The target is the dinitrogenase iron-molybdenum cofactor biosynthesis protein, possibly a single domain of it, and the binder is a nanobody. Both chains are numbered sequentially as shown.

Target sequence: MKLAIAKDGEIVSAHFGHCEKYAIFEVEGGNLARQADLLSPGHEPGRLPAFLAEHGVNAVIAGGMGPRAVDLFHANGVEVFIGIAGEIDAVAAEYAAGHLTSGESTCTQGEEGHDNCDGGCH

Starting nanobody: QVQLVESGGGLVQAGGSLRLSCAASGRTVRGLPMAWFRQAPGKEREFVAAVRWAGFTYYADSVKGRFTISRDNAKNTVFLQMNSLKPEDTAVYYCAAAKRNGPLDKDPEYYYWGQGTQVTVSS

Here is the predicted structure of the unmutated complex.
């Protein structure tokens, strides 16, 4: 399986679509192998779920993500974890162990609605 | 709301096979883990197997290599293929669904439960 983590340096990004790169991991039988980072296409909020799915991503981890992006990931067979914070490698290890727990999205509906949480670069 | 309906239980001889199915309804199962638990008479309910939306699987040690969990996301259905059945596998098998992503093997993480289906393995 292939896991993508929205990153800000070596920590999980608070916003799925406001990151430059995704940390990529291969996960097999509880074993974890970090791959080269995947550069975000950086331009269209609705594009990111399909982009990651086309790169063979099976699961995505971020601090926040809007419900529209969540729906698009699920339609592409991609699993979503939100409300996640911490070091990239530690979070990936929790996923591989089957213990990673989603929390509340770090994105909140503001005056502009879900656009702030749906991903993409502004 | 989520509703879970199990099927495929029954009586089987030791060494035999059964395939359990669980049909789920409701939007809240989409994207979330589903699992099988079982309860034998006089025992606490125990974890059997779980599968995440994207197909990540997790098994109790007592069933690894004999049982296979899978899901069909288009049909909101989860399956448990049980091979090489033993008398100690005799139990009521429950389908369960989480309402968020969390630890796969913990009973309290599963909010929705089916009514159960009986599996009886004779020697």
């Amino acid at each position: 399986m292939k896991l993508a983590i929205a990153k800000d340096g070596e920590i999980v990004s608070a916003h799925f679509g406001h990151c430059e790169k995704y940390a990529i991991f291969e996960v097999e039988g509880g074993n974890l192998a970090r791959q080269a980072d995947l550069l975000s296409p950086g331009h269209e909020p609705g594009r990111l779920p399909a982009f990651l799915a086309e790169h063979g991503v099976n699961a995505v981890i971020a601090g926040g993500m809007g419900p529209r992006a969540v729906d698009l990931f699920h339609a592409n067979g991609v699993e979503v974890f939100i409300g996640i914070a911490g070091e990239i490698d530690a979070v990936a290890a929790e996923y591989a162990a089957g213990h990673l727990t989603s929390g509340e999205s770090t994105c909140t509906q503001g005056e502009e609605g879900h656009d702030n949480c749906d991903g993409g670069c502004h | 709301q989520v509703q879970l309906v199990e099927s495929g239980g029954g009586l089987v001889q030791a060494g035999g096979s059964l395939r359990l199915s669980c049909a789920a309804s409701g939007r809240t199962v989409r994207g979330l883990p589903m699992a099988w638990f079982r309860q034998a008479p006089g025992k606490e309910r125990e974890f059997v197997a779980a599968v995440r939306w994207a197909g990540f699987t997790y098994y109790a040690d007592s069933v690894k290599g004999r049982f296979t969990i899978s899901r069909d996301n288009a049909k909101n259905t989860v399956f448990l293929q049980m091979n090489s059945l033993k008398p100690e596998d005799t139990a009521v098998y429950y389908c369960a669904a989480a309402k968020r992503n969390g630890p796969l093997d913990k009973d309290p993480e599963y909010y929705y439960w089916g009514q159960g289906t009986q599996v009886t393995v004779s020697s």

All structures here are computed, and each effect on binding is inferred by comparing how a structure prediction model scores the interface before and after a change; nothing was measured.

Modeling suggests that, upon Phe56Leu, the binder retains its affinity for the target. Phe56 sits in CDR2 and, in the starting design, lies against the target's Met1, Tyr95, Ala96 and Gly98. Leu56 keeps only the Tyr95 contact. Around it, the binder's Arg52 gives up its salt bridge with target Glu79 but gains contacts with Tyr95 and the backbone of Leu100, while the binder's Trp53 lets go of His74. A likely reason for the even result is that leucine, though smaller, is still hydrophobic. The starting design remains the template.

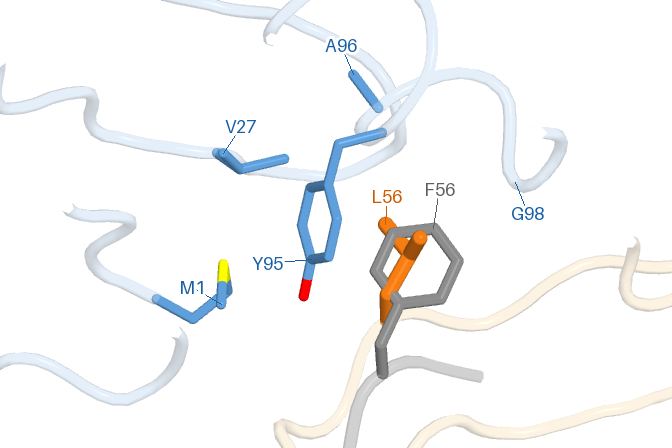
Close-up of Phe56Leu, with the old side chain in gray, the new one in orange and target residues Met1, Val27, Tyr95, Ala96 and Gly98 in blue. The close-ups each come from a single predicted structure, whose polar contacts are dashed; the discussion ignores those that don't recur across predictions.

What is modeled next is Ala54Ile + Gly102Met, and it appears to impair binding to the target severely. Ala54, in CDR2, rests on Asn58 in a target loop; Gly102, in CDR3, only grazes the loop residues Gly98, Leu100 and Thr101. The mutant has no reliably predicted placement, so its new contacts cannot be read. Both mutations put a much larger side chain where a tiny one was, and crowding is a plausible cause, but the pair cannot be separated. The template is unchanged.

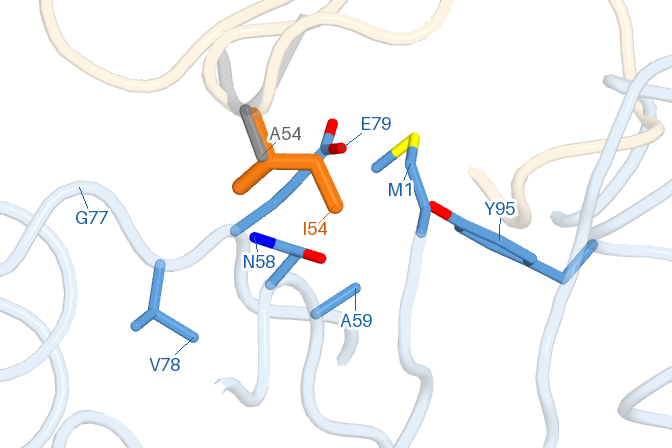
Close-up of Ala54Ile, the mutant laid onto the earlier design's pose, with target residues Met1, Asn58, Ala59, Gly77, Val78, Glu79 and Tyr95.

Asn101Asp + Asp105Lys appears to weaken binding to the target, again by a large predicted margin. Asn101 is a CDR3 residue that touches Glu79 and Phe81 on a target strand, hydrogen-bonds to the backbone of Val80 between them, and pairs backbone to backbone with Ser102. Asp105 merely skims His99. With the mutations, the model no longer commits to a pose. Aspartate would place a negative charge near the negative Glu79, which may explain part of the loss, although Asp105Lys could also contribute. The starting design is kept.

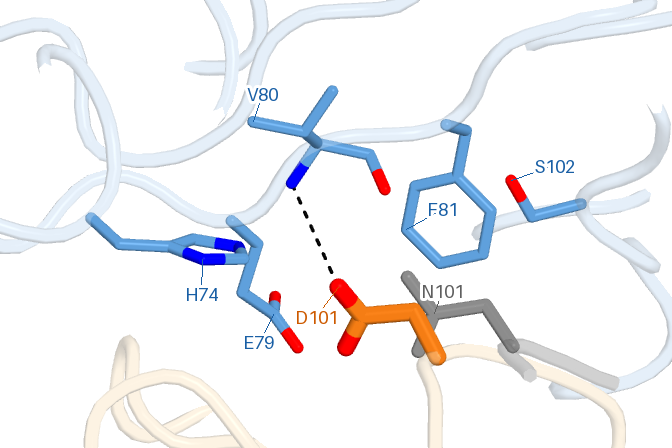
Close-up of Asn101Asp, with target residues His74, Glu79, Val80, Phe81 and Ser102.

If Arg52Thr is made, the binder is predicted to bind the target much worse. This mutation stands alone, so the effect belongs to it. Arg52, in CDR2, forms a salt bridge with target Glu79, lies along Phe81, and hydrogen-bonds to the backbone of Gly98. Threonine is short and uncharged, so it presumably cannot replace that set of interactions, and the predicted complex becomes unreliable. The template keeps its arginine.

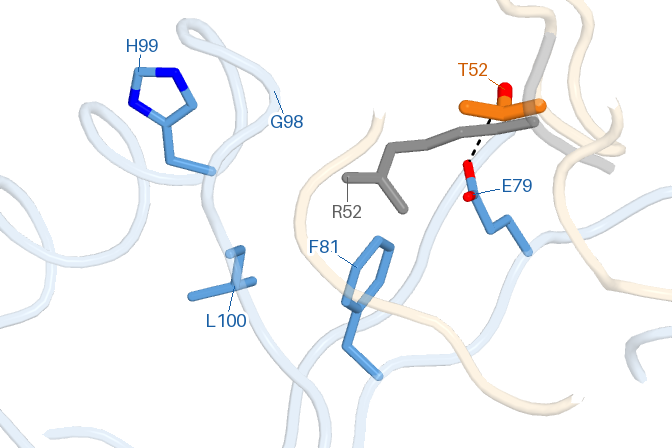
Close-up of Arg52Thr, with target residues Glu79, Phe81, Gly98, His99 and Leu100.

Versus the template, the Arg100Pro + Asn101His mutant is probably a far weaker binder. Arg100 makes only marginal contact with Thr101 and Ser102 of the target, whereas Asn101 is the well-connected CDR3 residue described above, reaching Glu79, Val80, Phe81 and Ser102. No trustworthy pose emerges for the mutant. Histidine brings a bulkier ring in place of a compact neutral amide, which may fit poorly, but the neighboring proline could be just as responsible. The template carries on as it was.

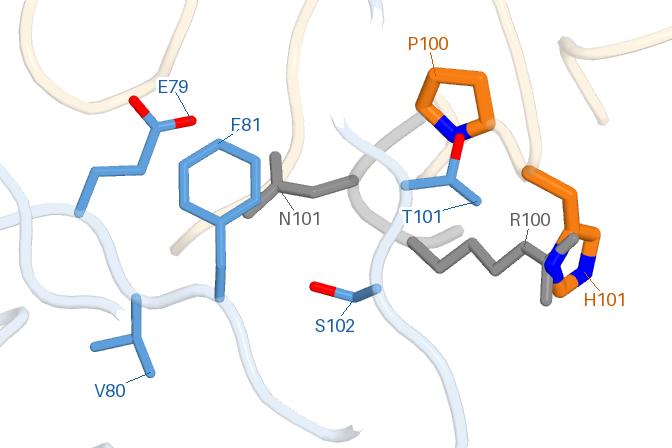
Close-up of Asn101His and Arg100Pro, the mutant laid onto the earlier design's pose, with target residues Glu79, Val80, Phe81, Thr101 and Ser102.

For Gly55Leu, the predicted effect on binding is unfavorable, a plain loss rather than a large one. Gly55 is at the CDR2 tip and comes only marginally close to target Met1. Leucine could in principle add hydrophobic contact there, yet the model finds no dependable arrangement for it. The added bulk is the likeliest problem, though the contacts do not show this directly. Glycine stays.

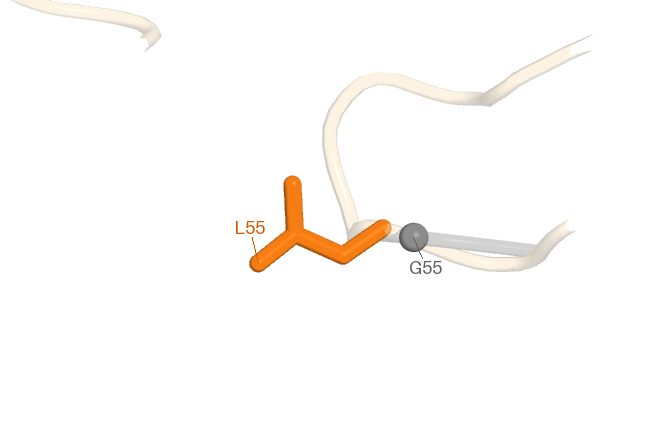
Close-up of Gly55Leu, with no target residue close enough to be drawn.

Modeling suggests that, upon Arg27Ala + Gly55Phe, the binder loses much of its affinity for the target. Arg27, in CDR1, has no steady contact with the target in the template, and Gly55 has only its faint approach to Met1. The mutant's pose is again uncertain. A large aromatic ring at position 55 may crowd the CDR2 tip, in line with the leucine result, but the loss of Arg27 cannot be excluded as a contributor. The template does not change.

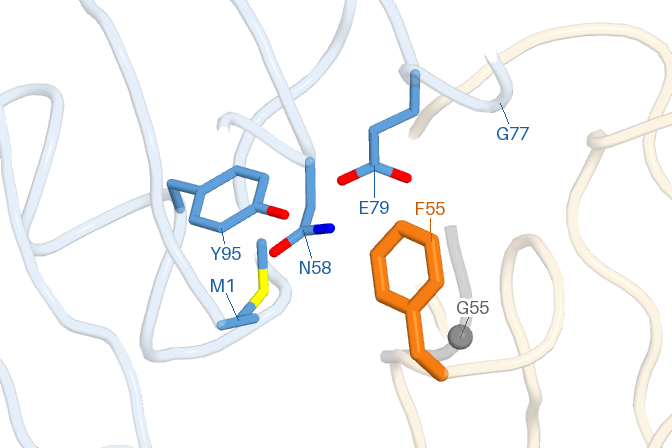
Close-up of Gly55Phe, with target residues Met1, Asn58, Gly77, Glu79 and Tyr95.

What is modeled here is Ala54Pro alone, and it appears to impair binding to the target by a wide margin. Ala54 is the small CDR2 residue resting on Asn58. With proline the predicted complex loses its definition. Proline is both larger and more rigid than alanine, so this position probably needs something small, a reading that also fits the isoleucine mutant. Alanine is retained.

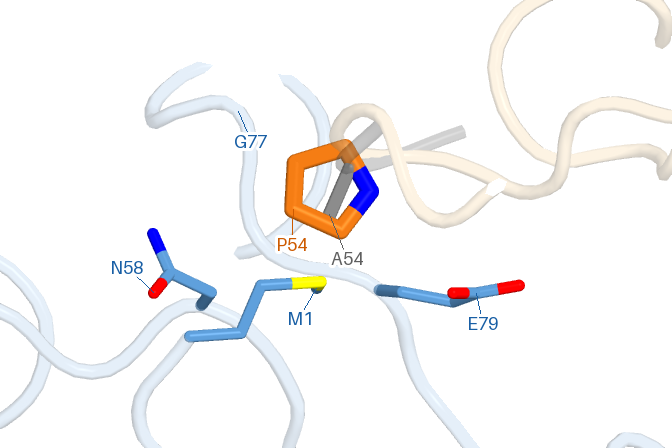
Close-up of Ala54Pro, the mutant laid onto the earlier design's pose, with target residues Met1, Asn58, Gly77 and Glu79.

Trp53Tyr + Lys106Ile appears to improve binding to the target. In CDR2, Tyr53 reproduces every contact listed for Trp53: it lies against His74, Gly77 and Glu79 and hydrogen-bonds to the backbone of His74. Position 106, in CDR3, makes no steady contact before or after. Elsewhere, Ala54 gains a hydrogen bond from its backbone to Glu79, Phe56 reaches Val27, and Asn101 hydrogen-bonds to Glu79, while Arg52 loses its salt bridge with that same glutamate. These shifts may account for the predicted gain, but neither mutation can claim it alone. The double mutant becomes the template.

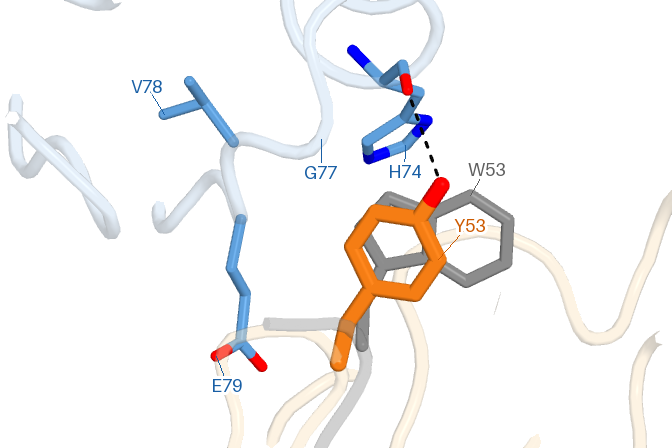
Close-up of Trp53Tyr, with target residues His74, Gly77, Val78 and Glu79.

If Arg30Gln + Tyr53Thr is made, the binder is predicted to bind the target far worse. In the template, CDR1's Arg30 lies on target His74, and Tyr53 covers His74, Gly77 and Glu79. The mutant has no settled pose. Threonine lacks the broad aromatic surface that tryptophan and tyrosine both offer at position 53, a probable cause, though Arg30Gln also alters the His74 contact. Both mutations are dropped.

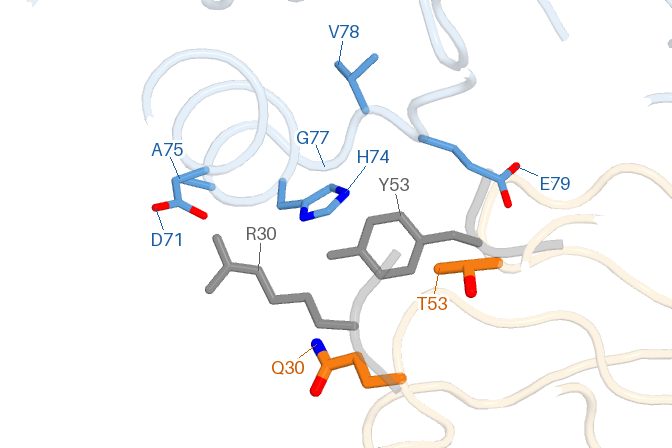
Close-up of Tyr53Thr and Arg30Gln, with target residues Asp71, His74, Ala75, Gly77, Val78 and Glu79.

Versus the template, the Phe56Glu + Arg100Tyr mutant is probably much the weaker binder. Phe56 now touches Met1, Val27, Tyr95, Ala96 and Gly98, a largely nonpolar patch, while Arg100 still only skirts Thr101 and Ser102. The model cannot place the mutant with confidence. A charged carboxylate is a poor match for nonpolar surroundings, which probably matters here, but Arg100Tyr was changed at the same time. The template holds.

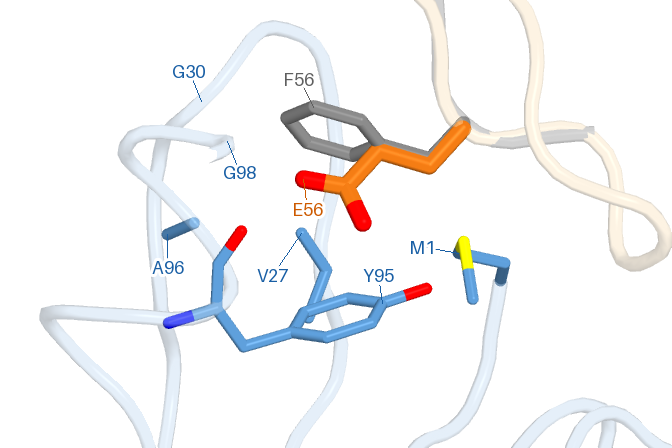
Close-up of Phe56Glu, the mutant laid onto the earlier design's pose, with target residues Met1, Val27, Gly30, Tyr95, Ala96 and Gly98.

For Gly31Tyr + Phe56Tyr, the predicted effect on binding is favorable. Gly31, in CDR1, barely reached His74 and Glu79; Tyr31 settles against His74, from which Arg30 and Tyr53 withdraw. At position 56, tyrosine keeps Val27, Tyr95, Ala96 and Gly98, loses Met1, and gains a hydrogen bond to the backbone of Ala96. The new aromatic contact with His74 may help, but the pair leaves the credit undivided. This mutant is the new template.

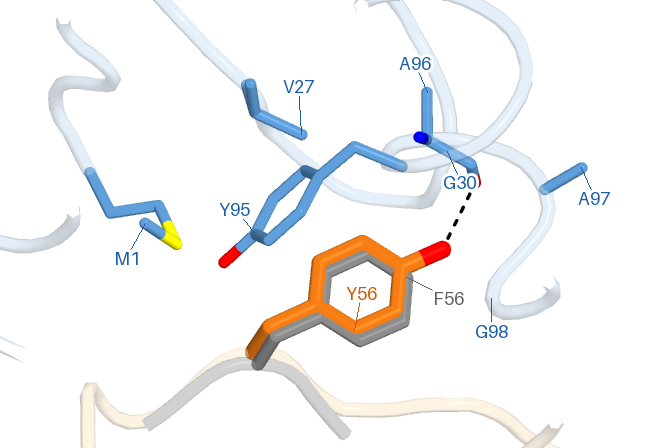
Close-up of Phe56Tyr, with target residues Met1, Val27, Gly30, Tyr95, Ala96, Ala97 and Gly98.

Modeling suggests that, upon Tyr56Phe, the binder gains a large amount of affinity for the target. The mutation restores phenylalanine while keeping Tyr31. Phe56 holds the same four neighbors, Val27, Tyr95, Ala96 and Gly98, without the hydrogen bond to Ala96, and CDR3's Pro103 now touches Thr101. The less polar ring probably suits this patch better. The comparison also isolates Gly31Tyr: this design differs from the template before last only by that mutation, and ranks above it. It becomes the template.

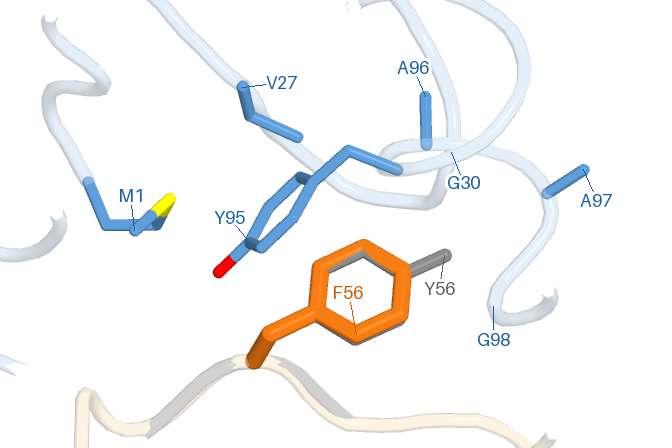
Close-up of Tyr56Phe, with target residues Met1, Val27, Gly30, Tyr95, Ala96, Ala97 and Gly98.

What is modeled now is Thr28Ser + Phe56Tyr, and it appears to impair binding to the target heavily. Position 28, in CDR1, makes no steady contact either way. Tyr56 regains Met1 and the hydrogen bond to the backbone of Ala96 but loses Ala96 and Gly98 packing. Arg52 also loses Tyr95 and the Leu100 backbone, and Ala54 its backbone hydrogen bond to Glu79. This agrees with the preference for phenylalanine just seen, though Thr28Ser may add to the loss. The template stands.

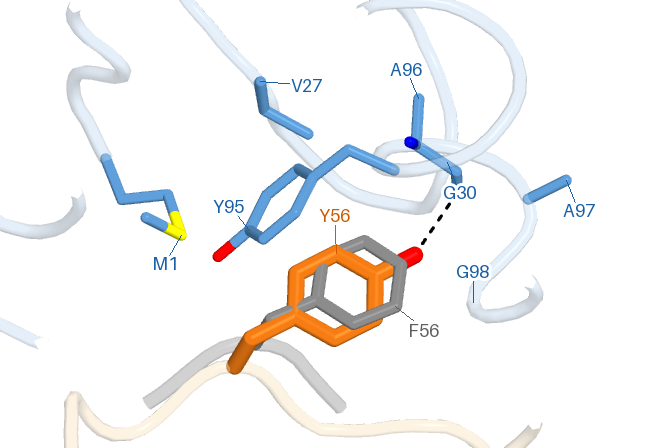
Close-up of Phe56Tyr, with target residues Met1, Val27, Gly30, Tyr95, Ala96, Ala97 and Gly98.

Thr28Ser + Leu104Val appears to impair binding to the target, also by a large predicted margin. Leu104, in CDR3, lies on Gly98 and pairs with it backbone to backbone; Val104 has no steady contact at all. Valine's shorter side chain may hold this spot less well, but Thr28Ser, without contacts of its own, remains a possible contributor. The template is not replaced.

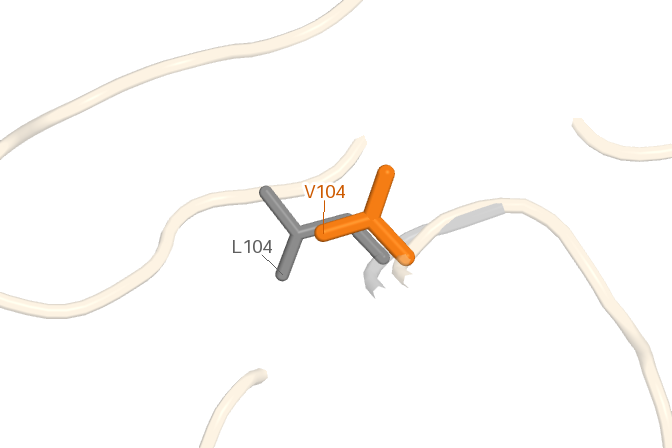
Close-up of Leu104Val, the old binder laid onto the new pose, with no target residue close enough to be drawn.

The overall best is therefore the Tyr56Phe design, which carries Gly31Tyr + Trp53Tyr + Lys106Ile relative to the start. It is predicted to bind far better than the starting nanobody, with a confidently modeled interface.

Final nanobody: QVQLVESGGGLVQAGGSLRLSCAASGRTVRYLPMAWFRQAPGKEREFVAAVRYAGFTYYADSVKGRFTISRDNAKNTVFLQMNSLKPEDTAVYYCAAAKRNGPLDIDPEYYYWGQGTQVTVSS

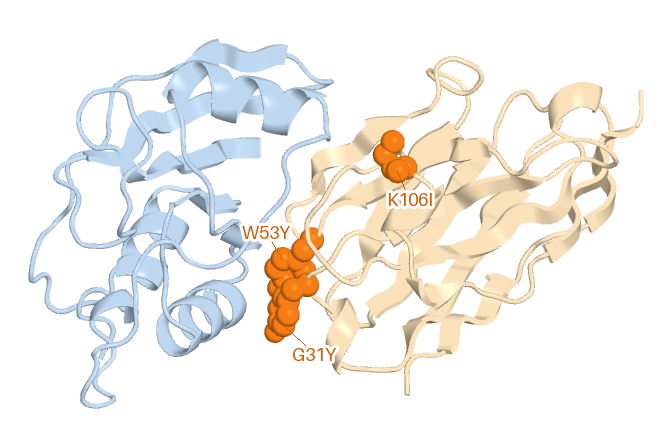
The whole final complex, with the target in pale blue, the binder in pale orange and the side chains that differ from the start as orange spheres.

For this target, the predictions favor a binder whose CDR2 carries much of the interface. Position 52 wants a long, positively charged arginine that reaches Glu79, Phe81, Tyr95 and the backbones of Gly98 and Leu100; threonine fails there on its own. Position 56 wants a nonpolar side chain against Val27, Tyr95, Ala96 and Gly98: phenylalanine is clearly preferred to tyrosine, leucine was tolerated in the starting design, and glutamate looks unsuitable, though it was tested with a second change. Position 53 appears to want an aromatic ring over Gly77, Val78 and Glu79, with the same caution about paired mutations. Positions 54 and 55 are best kept as alanine and glycine, since every larger replacement ranks lower. In CDR1, tyrosine at 31 is favored for its contact with His74. In CDR3, Asn101 beside Glu79, Val80 and Phe81, and Leu104 beside Gly98, are best left alone, although each was only ever changed along with another residue.